The target is a Roadblock/LC7 domain-containing protein from a Deltaproteobacteria bacterium.

Target sequence: MHILNLLTNIREIDHAVVADLTGTLLESMGESDSETIAAVMGYTAMKMNEVGEALGLGEMHQMSFGGKSQACIVTMLDSNVVATFVDPTVSLAGVEKKLDSSLHRAQR

Starting nanobody, numbered sequentially along the chain: QVQLQESGGGLVQAGGSLRLSCVASGRILDTTAMVWFRQAPGKERKFVAAIFGIFEFEAESVKGRFTISRDNAKNTVHLQMNSLKPEDTAVYYCHSLDFDTLDSYWGKGTQVTVSS

This is the structural model for those sequences.
């Protein structure tokens, strides 16, 4: 099953990348530099998961980065990392909720 | 608009070392990832190492042997390659991606050849 097909109803997403846990690109929507996004976001997510575990929070589920031009939401799945880019003026909490529903339902 | 220029490639015997440099024409921002990729003839381009903010990442195949670093005063990123193996033979590309704008730039590459 292609993970990005589960996100087609989330209109806020401009660009998306799916990577495995080693940072290898699996799927992309949008920009041609998806390999770099996969590697950097995959490794960053794993580093942030280490921080969360050190703080006693358990496994990291999502993290978000807000910039002037875009926001990036990174979702950790059992075997994948999904990076999605949205306009920074949208409700990040709203998009995160849609992502959680769409992505975790498909893992069943 | 960023231009990237790699240097430092060449021919080296197995077990040797090389230091690659990538000079950027403009300031490297905190939102910019600087990345080394490599591509052997007839193979897919593969991630080698990246620096992003305070984080430095290395692919498993080069961990412990390669180190990425940044010299912000010179807008330069380095890849120190130690204990080189023939498998490391490839064209090495410098790449930048700004995660705020998704602007992306590639260098033209530098050849690294490791003889046995």
């Amino acid at each position: 099953m292609h993970i990005l097909n589960l996100l087609t109803n989330i209109r806020e997403i401009d660009h998306a990348v799916v990577a495995d846990l080693t940072g290898t690109l699996l799927e992309s929507m949008g920009e041609s530099d998806s390999e770099t996004i996969a590697a950097v976001m995959g490794y960053t997510a794993m580093k942030m998961n280490e921080v969360g575990e050190a703080l006693g929070l358990g496994e990291m589920h999502q993290m978000s980065f807000g910039g002037k031009s875009q926001a990036c939401i990174v979702t950790m799945l059992d075997s994948n990392v999904v990076a999605t880019f949205v306009d920074p003026t949208v409700s990040l909490a709203g998009v995160e909720k849609k992502l959680d529903s769409s992505l975790h339902r498909a893992q069943r | 608009q960023v231009q990237l220029q790699e240097s430092g490639g060449g021919l080296v015997q197995a077990g040797g070392s090389l230091r690659l440099s990538c000079v950027a024409s403009g300031r490297i921002l905190d939102t910019t990832a600087m990345v080394w990729f490599r591509q052997a003839p007839g193979k897919e381009r593969k991630f080698v190492a990246a620096i992003f903010g305070i984080f430095e990442f290395e692919a498993e195949s080069v961990k412990g042997r390669f180190t990425i670093s940044r010299d912000n005063a010179k807008n330069t990123v380095h890849l120190q390659m130690n204990s080189l193996k023939p498998e490391d033979t490839a064209v090495y590309y410098c790449h930048s991606l700004d995660f705020d704008t998704l602007d992306s730039y590639w260098g033209k590459g530098t050849q690294v050849t490791v003889s046995s």

None of these binders has been made or tested; all structures and binding effects are computed predictions.

Step 1. Is F99->V an upgrade? The binder's F99, in CDR3, packs against target residues I37, V40, M41 and F85.

Result: No, a large predicted downgrade, and the variant has no reliable bound structure. Valine is hydrophobic too, but it is probably too short to fill the space that the phenyl ring occupies among these nonpolar side chains. The starting design remains the parent sequence, the best so far and the one on which the next mutation is made.

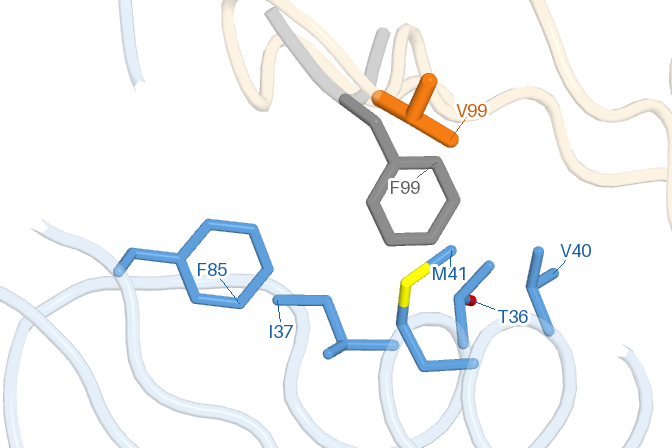
F99->V near target I37, V40, M41 and F85, with the old side chain in gray, the new one in orange and the target's residues in blue. Each close-up shows one of several predicted models, with close polar atoms joined by dashes; the text follows the consensus of the predictions, so the two can differ.

Step 2. Would F57->Q leave the binder holding the target any differently from the parent sequence? F57, in CDR2, rests on the target's helical residues Y43 and T44.

Result: Yes, far more weakly in the prediction, with no dependable placement on the target. A polar amide is likely a poor substitute for a nonpolar group against the face of a tyrosine. F57 stays.

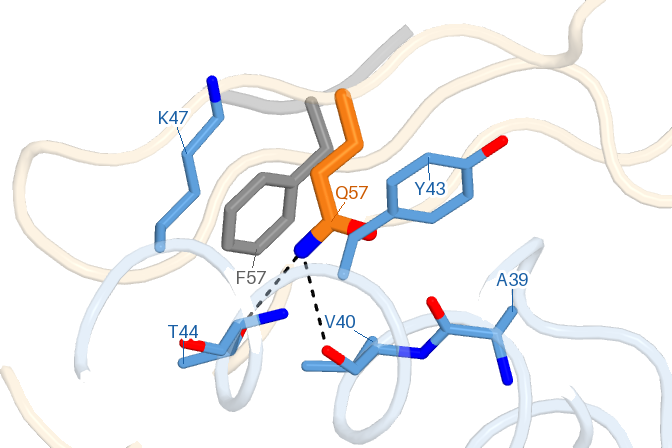
F57->Q beside target V40, Y43, T44 and K47.

Step 3. If F99->I/L102->T were adopted, would it be worth keeping? In CDR3, F99 covers the target's I37, V40, M41 and F85, while L102 lies against its H15, Q70 and F85.

Result: No, predicted binding declines sharply, and the modelled complex is too uncertain to interpret. The two effects cannot be separated, but step 1 suggests that losing the ring at binder position 99 could be enough. Neither mutation is carried forward.

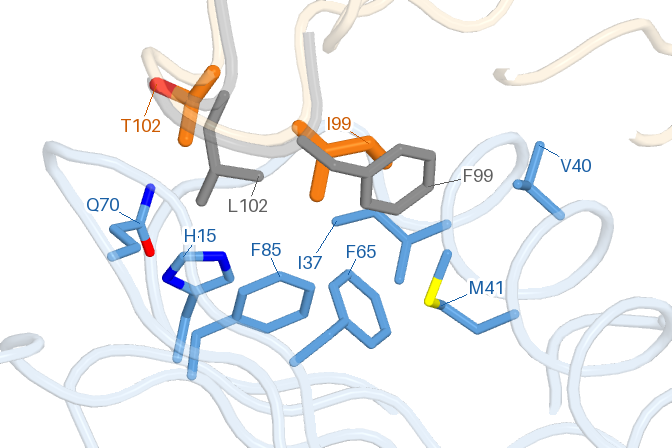
F99->I/L102->T among target H15, I37, V40, M41, Q70 and F85.

Step 4. Does L97->K disrupt the binder's association with the target? L97, in CDR3, packs against the target's helical T36 and I37.

Result: Yes, predicted association is severely disrupted, and no convincing bound arrangement emerges. The target's acidic D33 is nearby, but any attraction to it is probably outweighed by the cost of putting a charge into a nonpolar contact. L97 stays.

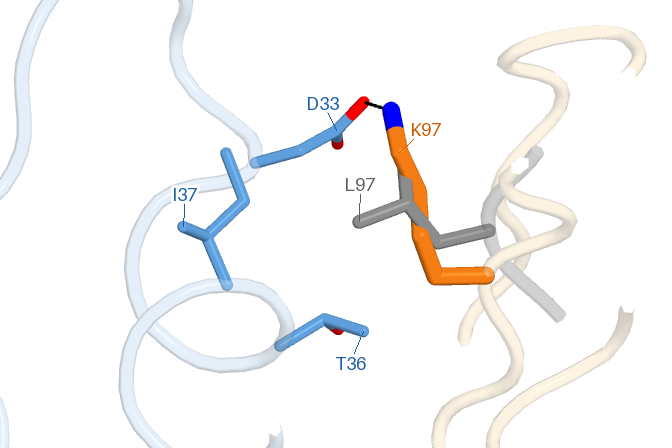
L97->K near target D33, T36 and I37.

Step 5. Would you keep the H95->E/L102->F variant or drop it? In CDR3, H95 touches the target's D33 and T36 and hydrogen-bonds to T36, and L102 contacts the target's H15, Q70 and F85.

Result: Either way; predicted binding hardly shifts. E95 keeps the hydrogen bond to target T36 but brings a negative charge close to target D33. F102 holds the leucine's contacts and also reaches target S32 and I37. Extra packing may offset the repulsion, or both changes may matter little. The parent sequence is unchanged.

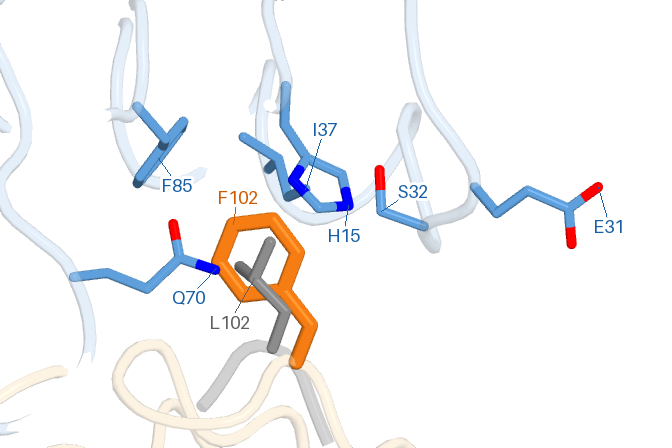
L102->F with target H15, S32, I37, Q70 and F85.

Step 6. Is E58->F an upgrade? E58, in CDR2, only grazes the target's Y43.

Result: No, a large predicted downgrade, without a trustworthy bound structure. So slight an original contact does not explain this, though a bulky ring might disturb the binder's own conformation. E58 stays.

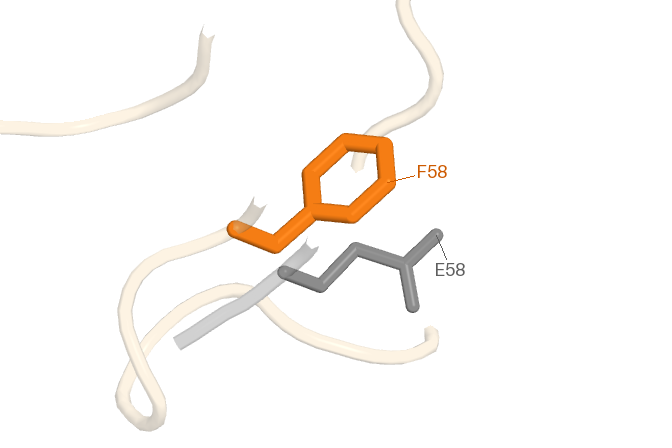
E58->F, with no target residue close enough to be drawn.

Step 7. Would L97->Q make the binder hold the target any differently? The parent sequence's L97 lies on target T36 and I37.

Result: Yes, far more weakly as modelled, and the binder's position becomes uncertain. Glutamine is uncharged, so the lysine's charge is probably not the whole story in step 4. Both results suggest that this spot needs a nonpolar side chain, and L97 is retained.

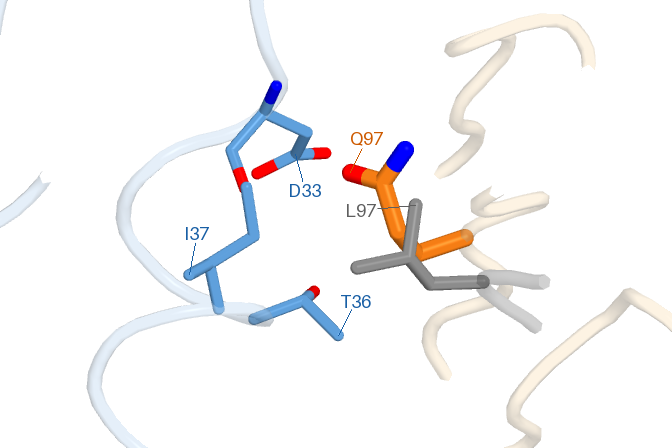
L97->Q next to target D33, T36 and I37.

Step 8. If D100->L were adopted, would it be worth keeping? D100, in CDR3, sits against the target loop at G67, K68 and S69, and hydrogen-bonds to the backbone of target K68, S69 and Q70.

Result: No, predicted binding falls steeply, and no credible complex is obtained. Leucine is close to aspartate in shape, but its side chain cannot accept hydrogen bonds. It would likely cover the loop's backbone NH groups while giving them no partner. D100 stays.

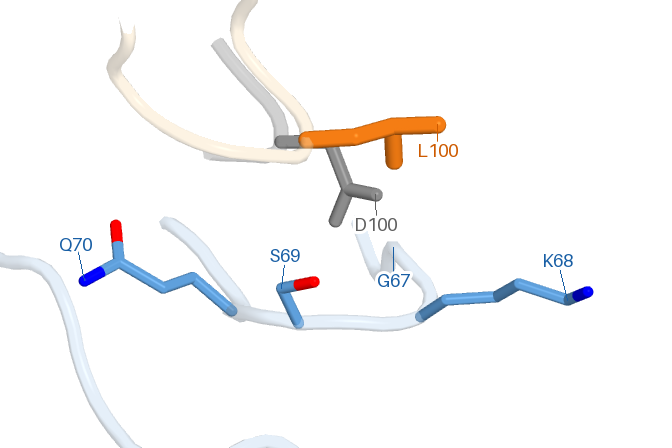
D100->L, laid onto the earlier design's pose, at target G67, K68, S69 and Q70.

Step 9. Does F57->L disrupt association with the target? The binder's F57 packs against target Y43 and T44.

Result: No, predicted association is promoted. L57 keeps the contact with target Y43, gives up T44 and picks up V40 and K47. Elsewhere, the binder's H95 stops packing against target D33. Leucine preserves the nonpolar character that glutamine lacks, and its compact, branched shape may fit this part of the helix better than a flat ring. The F57->L variant becomes the parent sequence.

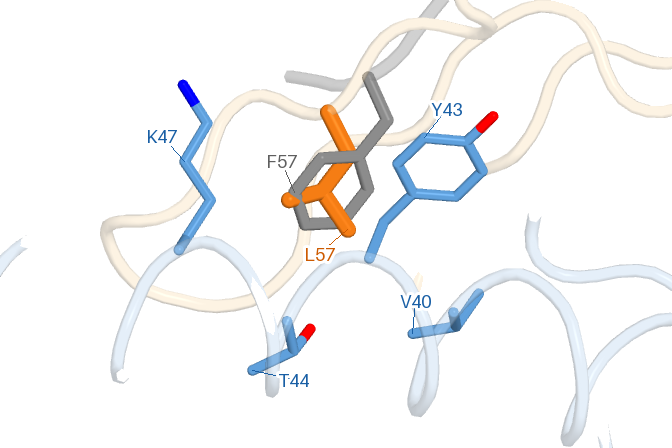
F57->L against target V40, Y43, T44 and K47.

Step 10. Would you keep the L57->Y/F99->A variant or drop it? L57 touches the target's V40, Y43 and K47, and F99 its I37, V40, M41 and F85.

Result: Drop it; predicted binding suffers badly, and the binder cannot be placed with confidence. Alanine removes even more of the side chain at position 99 than valine does, which could account for the loss. The tyrosine cannot be judged separately.

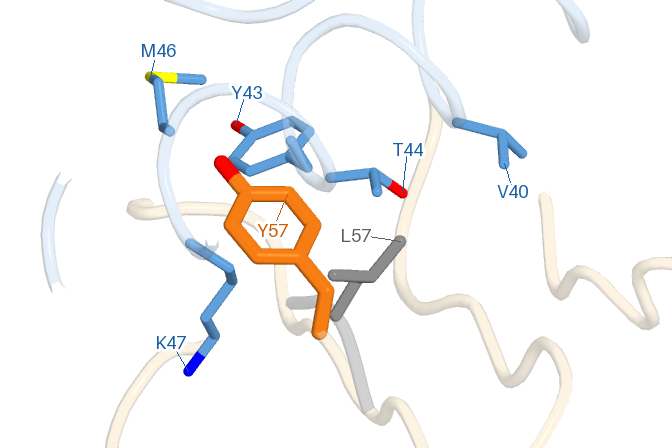
L57->Y, laid onto the earlier design's pose, near target V40, Y43, T44 and K47.

Step 11. Is F55->A/D100->E an upgrade? In the current parent sequence, F55 of CDR2 lies across the target's T44, K47 and M48. D100 hydrogen-bonds to the backbone of target K68, S69 and Q70, and its own backbone also bonds to Q70.

Result: No, a large predicted downgrade that leaves the bound structure in doubt. Alanine strips away a broad packing surface, while glutamate keeps the charge but may overshoot the loop with its extra carbon. Either could be responsible, and neither is kept.

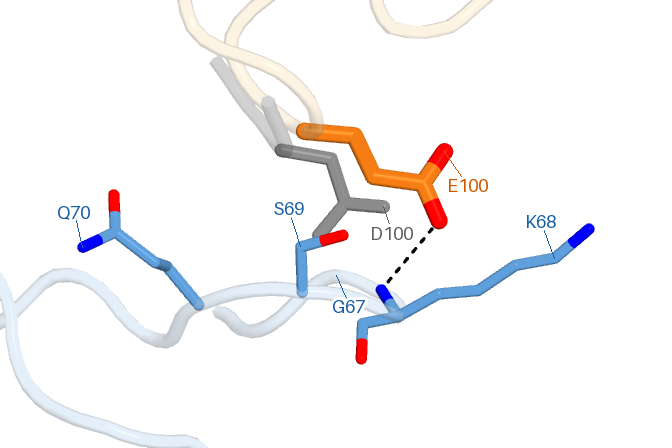
D100->E at the target loop of G67, K68, S69 and Q70.

Step 12. Would E58->I/D100->T change how the binder holds the target? E58 makes only glancing contact with target Y43, whereas D100 is hydrogen-bonded into the target's K68 to Q70 loop.

Result: Yes, it is predicted to bind more weakly. I58 still only grazes target Y43, and T100 just brushes target S69, with the loop hydrogen bonds gone. That loss is a plausible cause, since a short hydroxyl side chain cannot act like a carboxylate. Step 6 warns that position 58 could contribute too. The parent sequence stands.

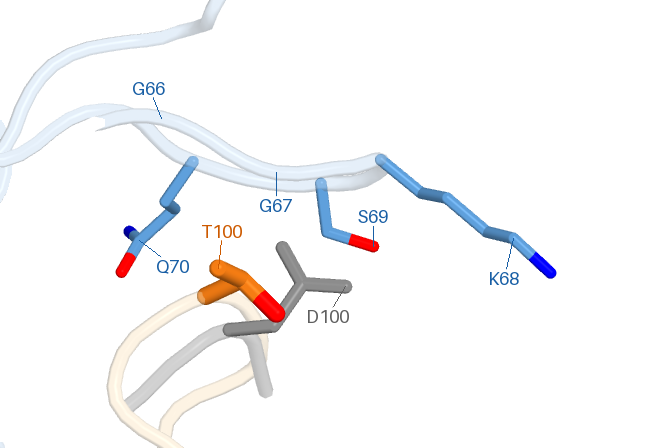
D100->T beside target G67, K68, S69 and Q70.

Step 13. If F52->W/E56->Q were adopted, would it be worth keeping? In CDR2, F52 packs against the target's V40 and M41, and E56 lightly touches its K47.

Result: Not especially; predicted binding barely changes. W52 keeps target V40 and M41 and extends to T44 and F65, while Q56 makes a backbone hydrogen bond with target K47. There seems to be room for a larger ring, but the added contacts bring no net gain for this pair, which is not carried forward.

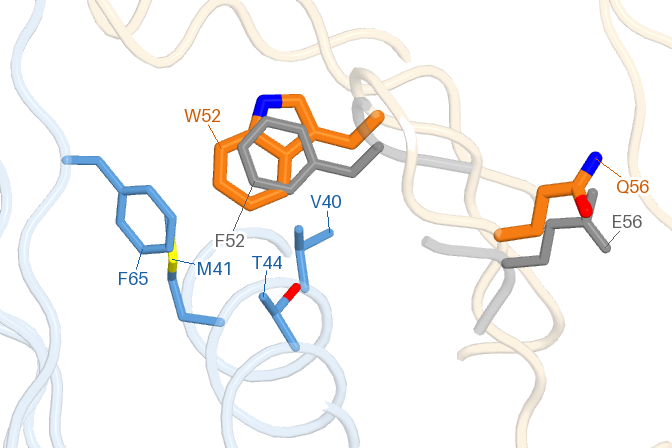
F52->W/E56->Q, shown with target V40, M41, T44 and F65.

Step 14. Does F55->L disrupt association with the target? The binder's F55 spans target T44, K47 and M48.

Result: Yes, predicted association is weakened. L55 reaches only target T44, losing K47 and M48. The same substitution is favorable at binder position 57, but here the ring's breadth seems necessary to cover the methionine and the hydrocarbon stem of the lysine. F55 stays.

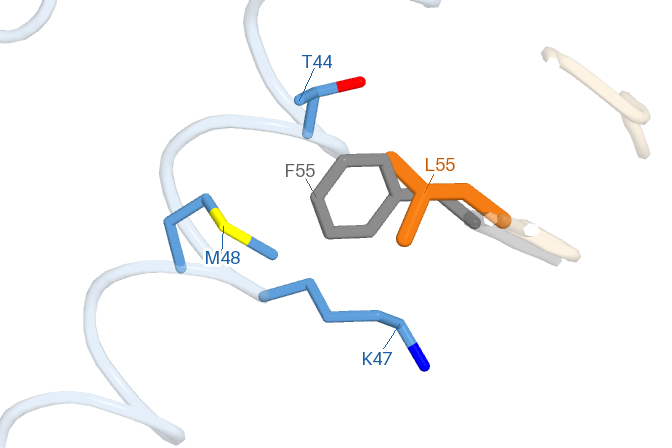
F55->L near target T44, K47 and M48.

Step 15. Would you keep the F55->D variant or drop it? F55 contacts the target's T44, M48 and positively charged K47.

Result: Drop it; predicted binding suffers greatly, and no reliable docked arrangement remains. Aspartate could in principle pair with the lysine, but it offers little nonpolar surface and is costly to remove from water. Together with step 14, this suggests that the site rewards packing more than an opposite charge.

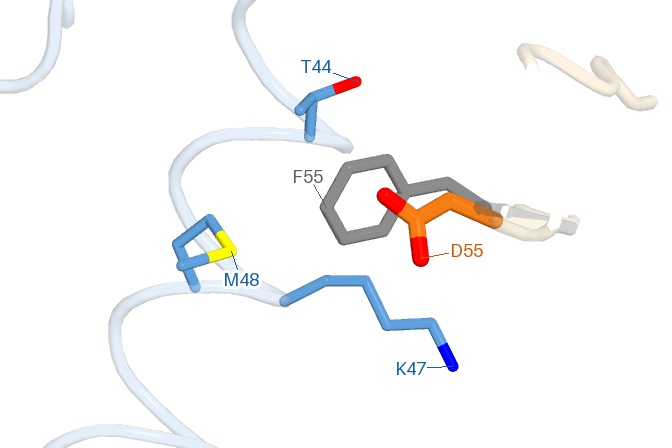
F55->D, laid onto the earlier design's pose, beside target T44, K47 and M48.

Step 16. Is L57->M an upgrade? The parent sequence's L57 sits against target V40, Y43 and K47.

Result: No, a predicted downgrade. M57 keeps target V40 and Y43 but loses K47, and the binder's framework residue F47 no longer packs against target Y43. Being hydrophobic is apparently not enough: a flexible, unbranched chain may support this patch less well than leucine does. L57 stays.

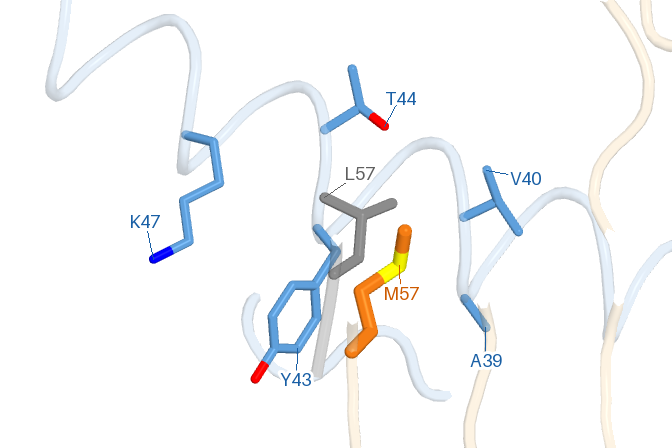
L57->M with target V40, Y43, T44 and K47.

Step 17. Would E56->T make the binder hold the target any differently? E56 is only in marginal contact with the target's K47.

Result: Yes, more weakly, according to the prediction. T56 is just as marginal against target K47, so the contacts do not explain the drop. Loss of charge alone is a doubtful reason, because the variant with Q56 holds level in step 13. A branched threonine might instead alter the shape of CDR2. E56 stays.

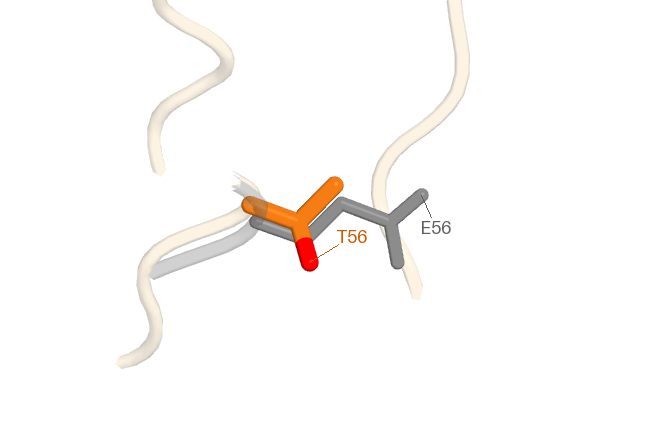
E56->T, with no target residue near enough to appear.

Step 18. If L102->S/S104->K were adopted, would it be worth keeping? In CDR3, L102 packs against the target's H15, Q70 and F85, and S104 hydrogen-bonds to its D33.

Result: Yes, predicted binding improves with it. S102 trades the leucine's packing for a hydrogen bond to target Q70. K104 packs against target D33, placing a positive side chain by an acidic one, although no salt bridge is modelled. Elsewhere, the binder's F52 gains contact with target F65, L97 reaches target D33, and F99 forms a backbone hydrogen bond with target Q70. The pair may let the binder settle more closely, but neither mutation can be credited alone. Both are kept.

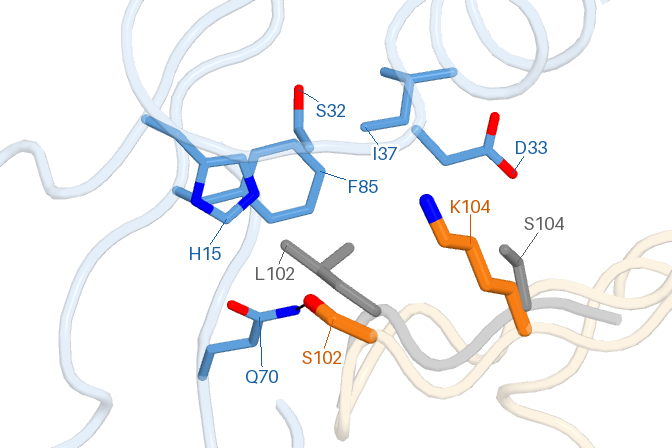
L102->S/S104->K among target H15, D33, I37, Q70 and F85.

The best design overall carries F57->L/L102->S/S104->K. It is predicted to bind far better than the starting nanobody, with moderate confidence in the modelled interface.

Final sequence: QVQLQESGGGLVQAGGSLRLSCVASGRILDTTAMVWFRQAPGKERKFVAAIFGIFELEAESVKGRFTISRDNAKNTVHLQMNSLKPEDTAVYYCHSLDFDTSDKYWGKGTQVTVSS

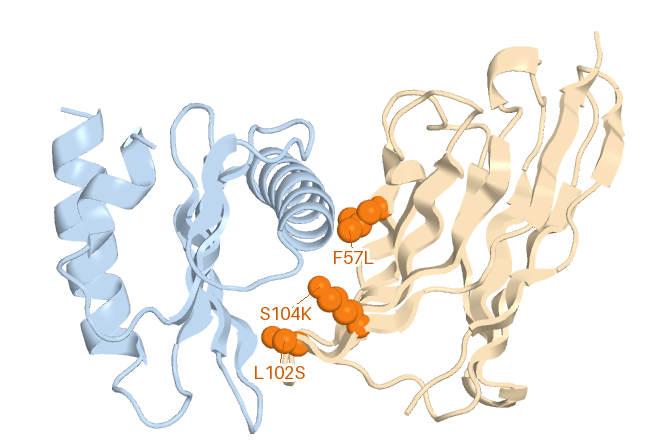
The whole final complex, with the target in pale blue, the binder in pale orange and the side chains that differ from the start as orange spheres.

Against this target, the predictions favor nonpolar coverage of the helical face running from T36 to M48. On the binder, that means phenylalanine at 99 over target I37, V40, M41 and F85, phenylalanine at 55 across target T44, K47 and M48, leucine at 97 on target T36 and I37, and leucine at 57 by target V40 and Y43. Binder position 52 appears to accept either phenylalanine or tryptophan. The binder's A33, F37 and F47 add packing and its R45 forms a salt bridge with target E35, though none of these is varied.

Around that core, the predictions favor aspartate at binder position 100, hydrogen-bonded to the backbone of target K68 to Q70, and the pairing of serine at 102 near target Q70 with lysine at 104 near target D33. They disfavor smaller side chains at binder positions 55 and 99, polar or charged ones at 55, 57 and 97, and loss of the aspartate at 100. They also advise caution at binder positions 56 and 58, where a residue that scarcely meets the target can still be costly to replace.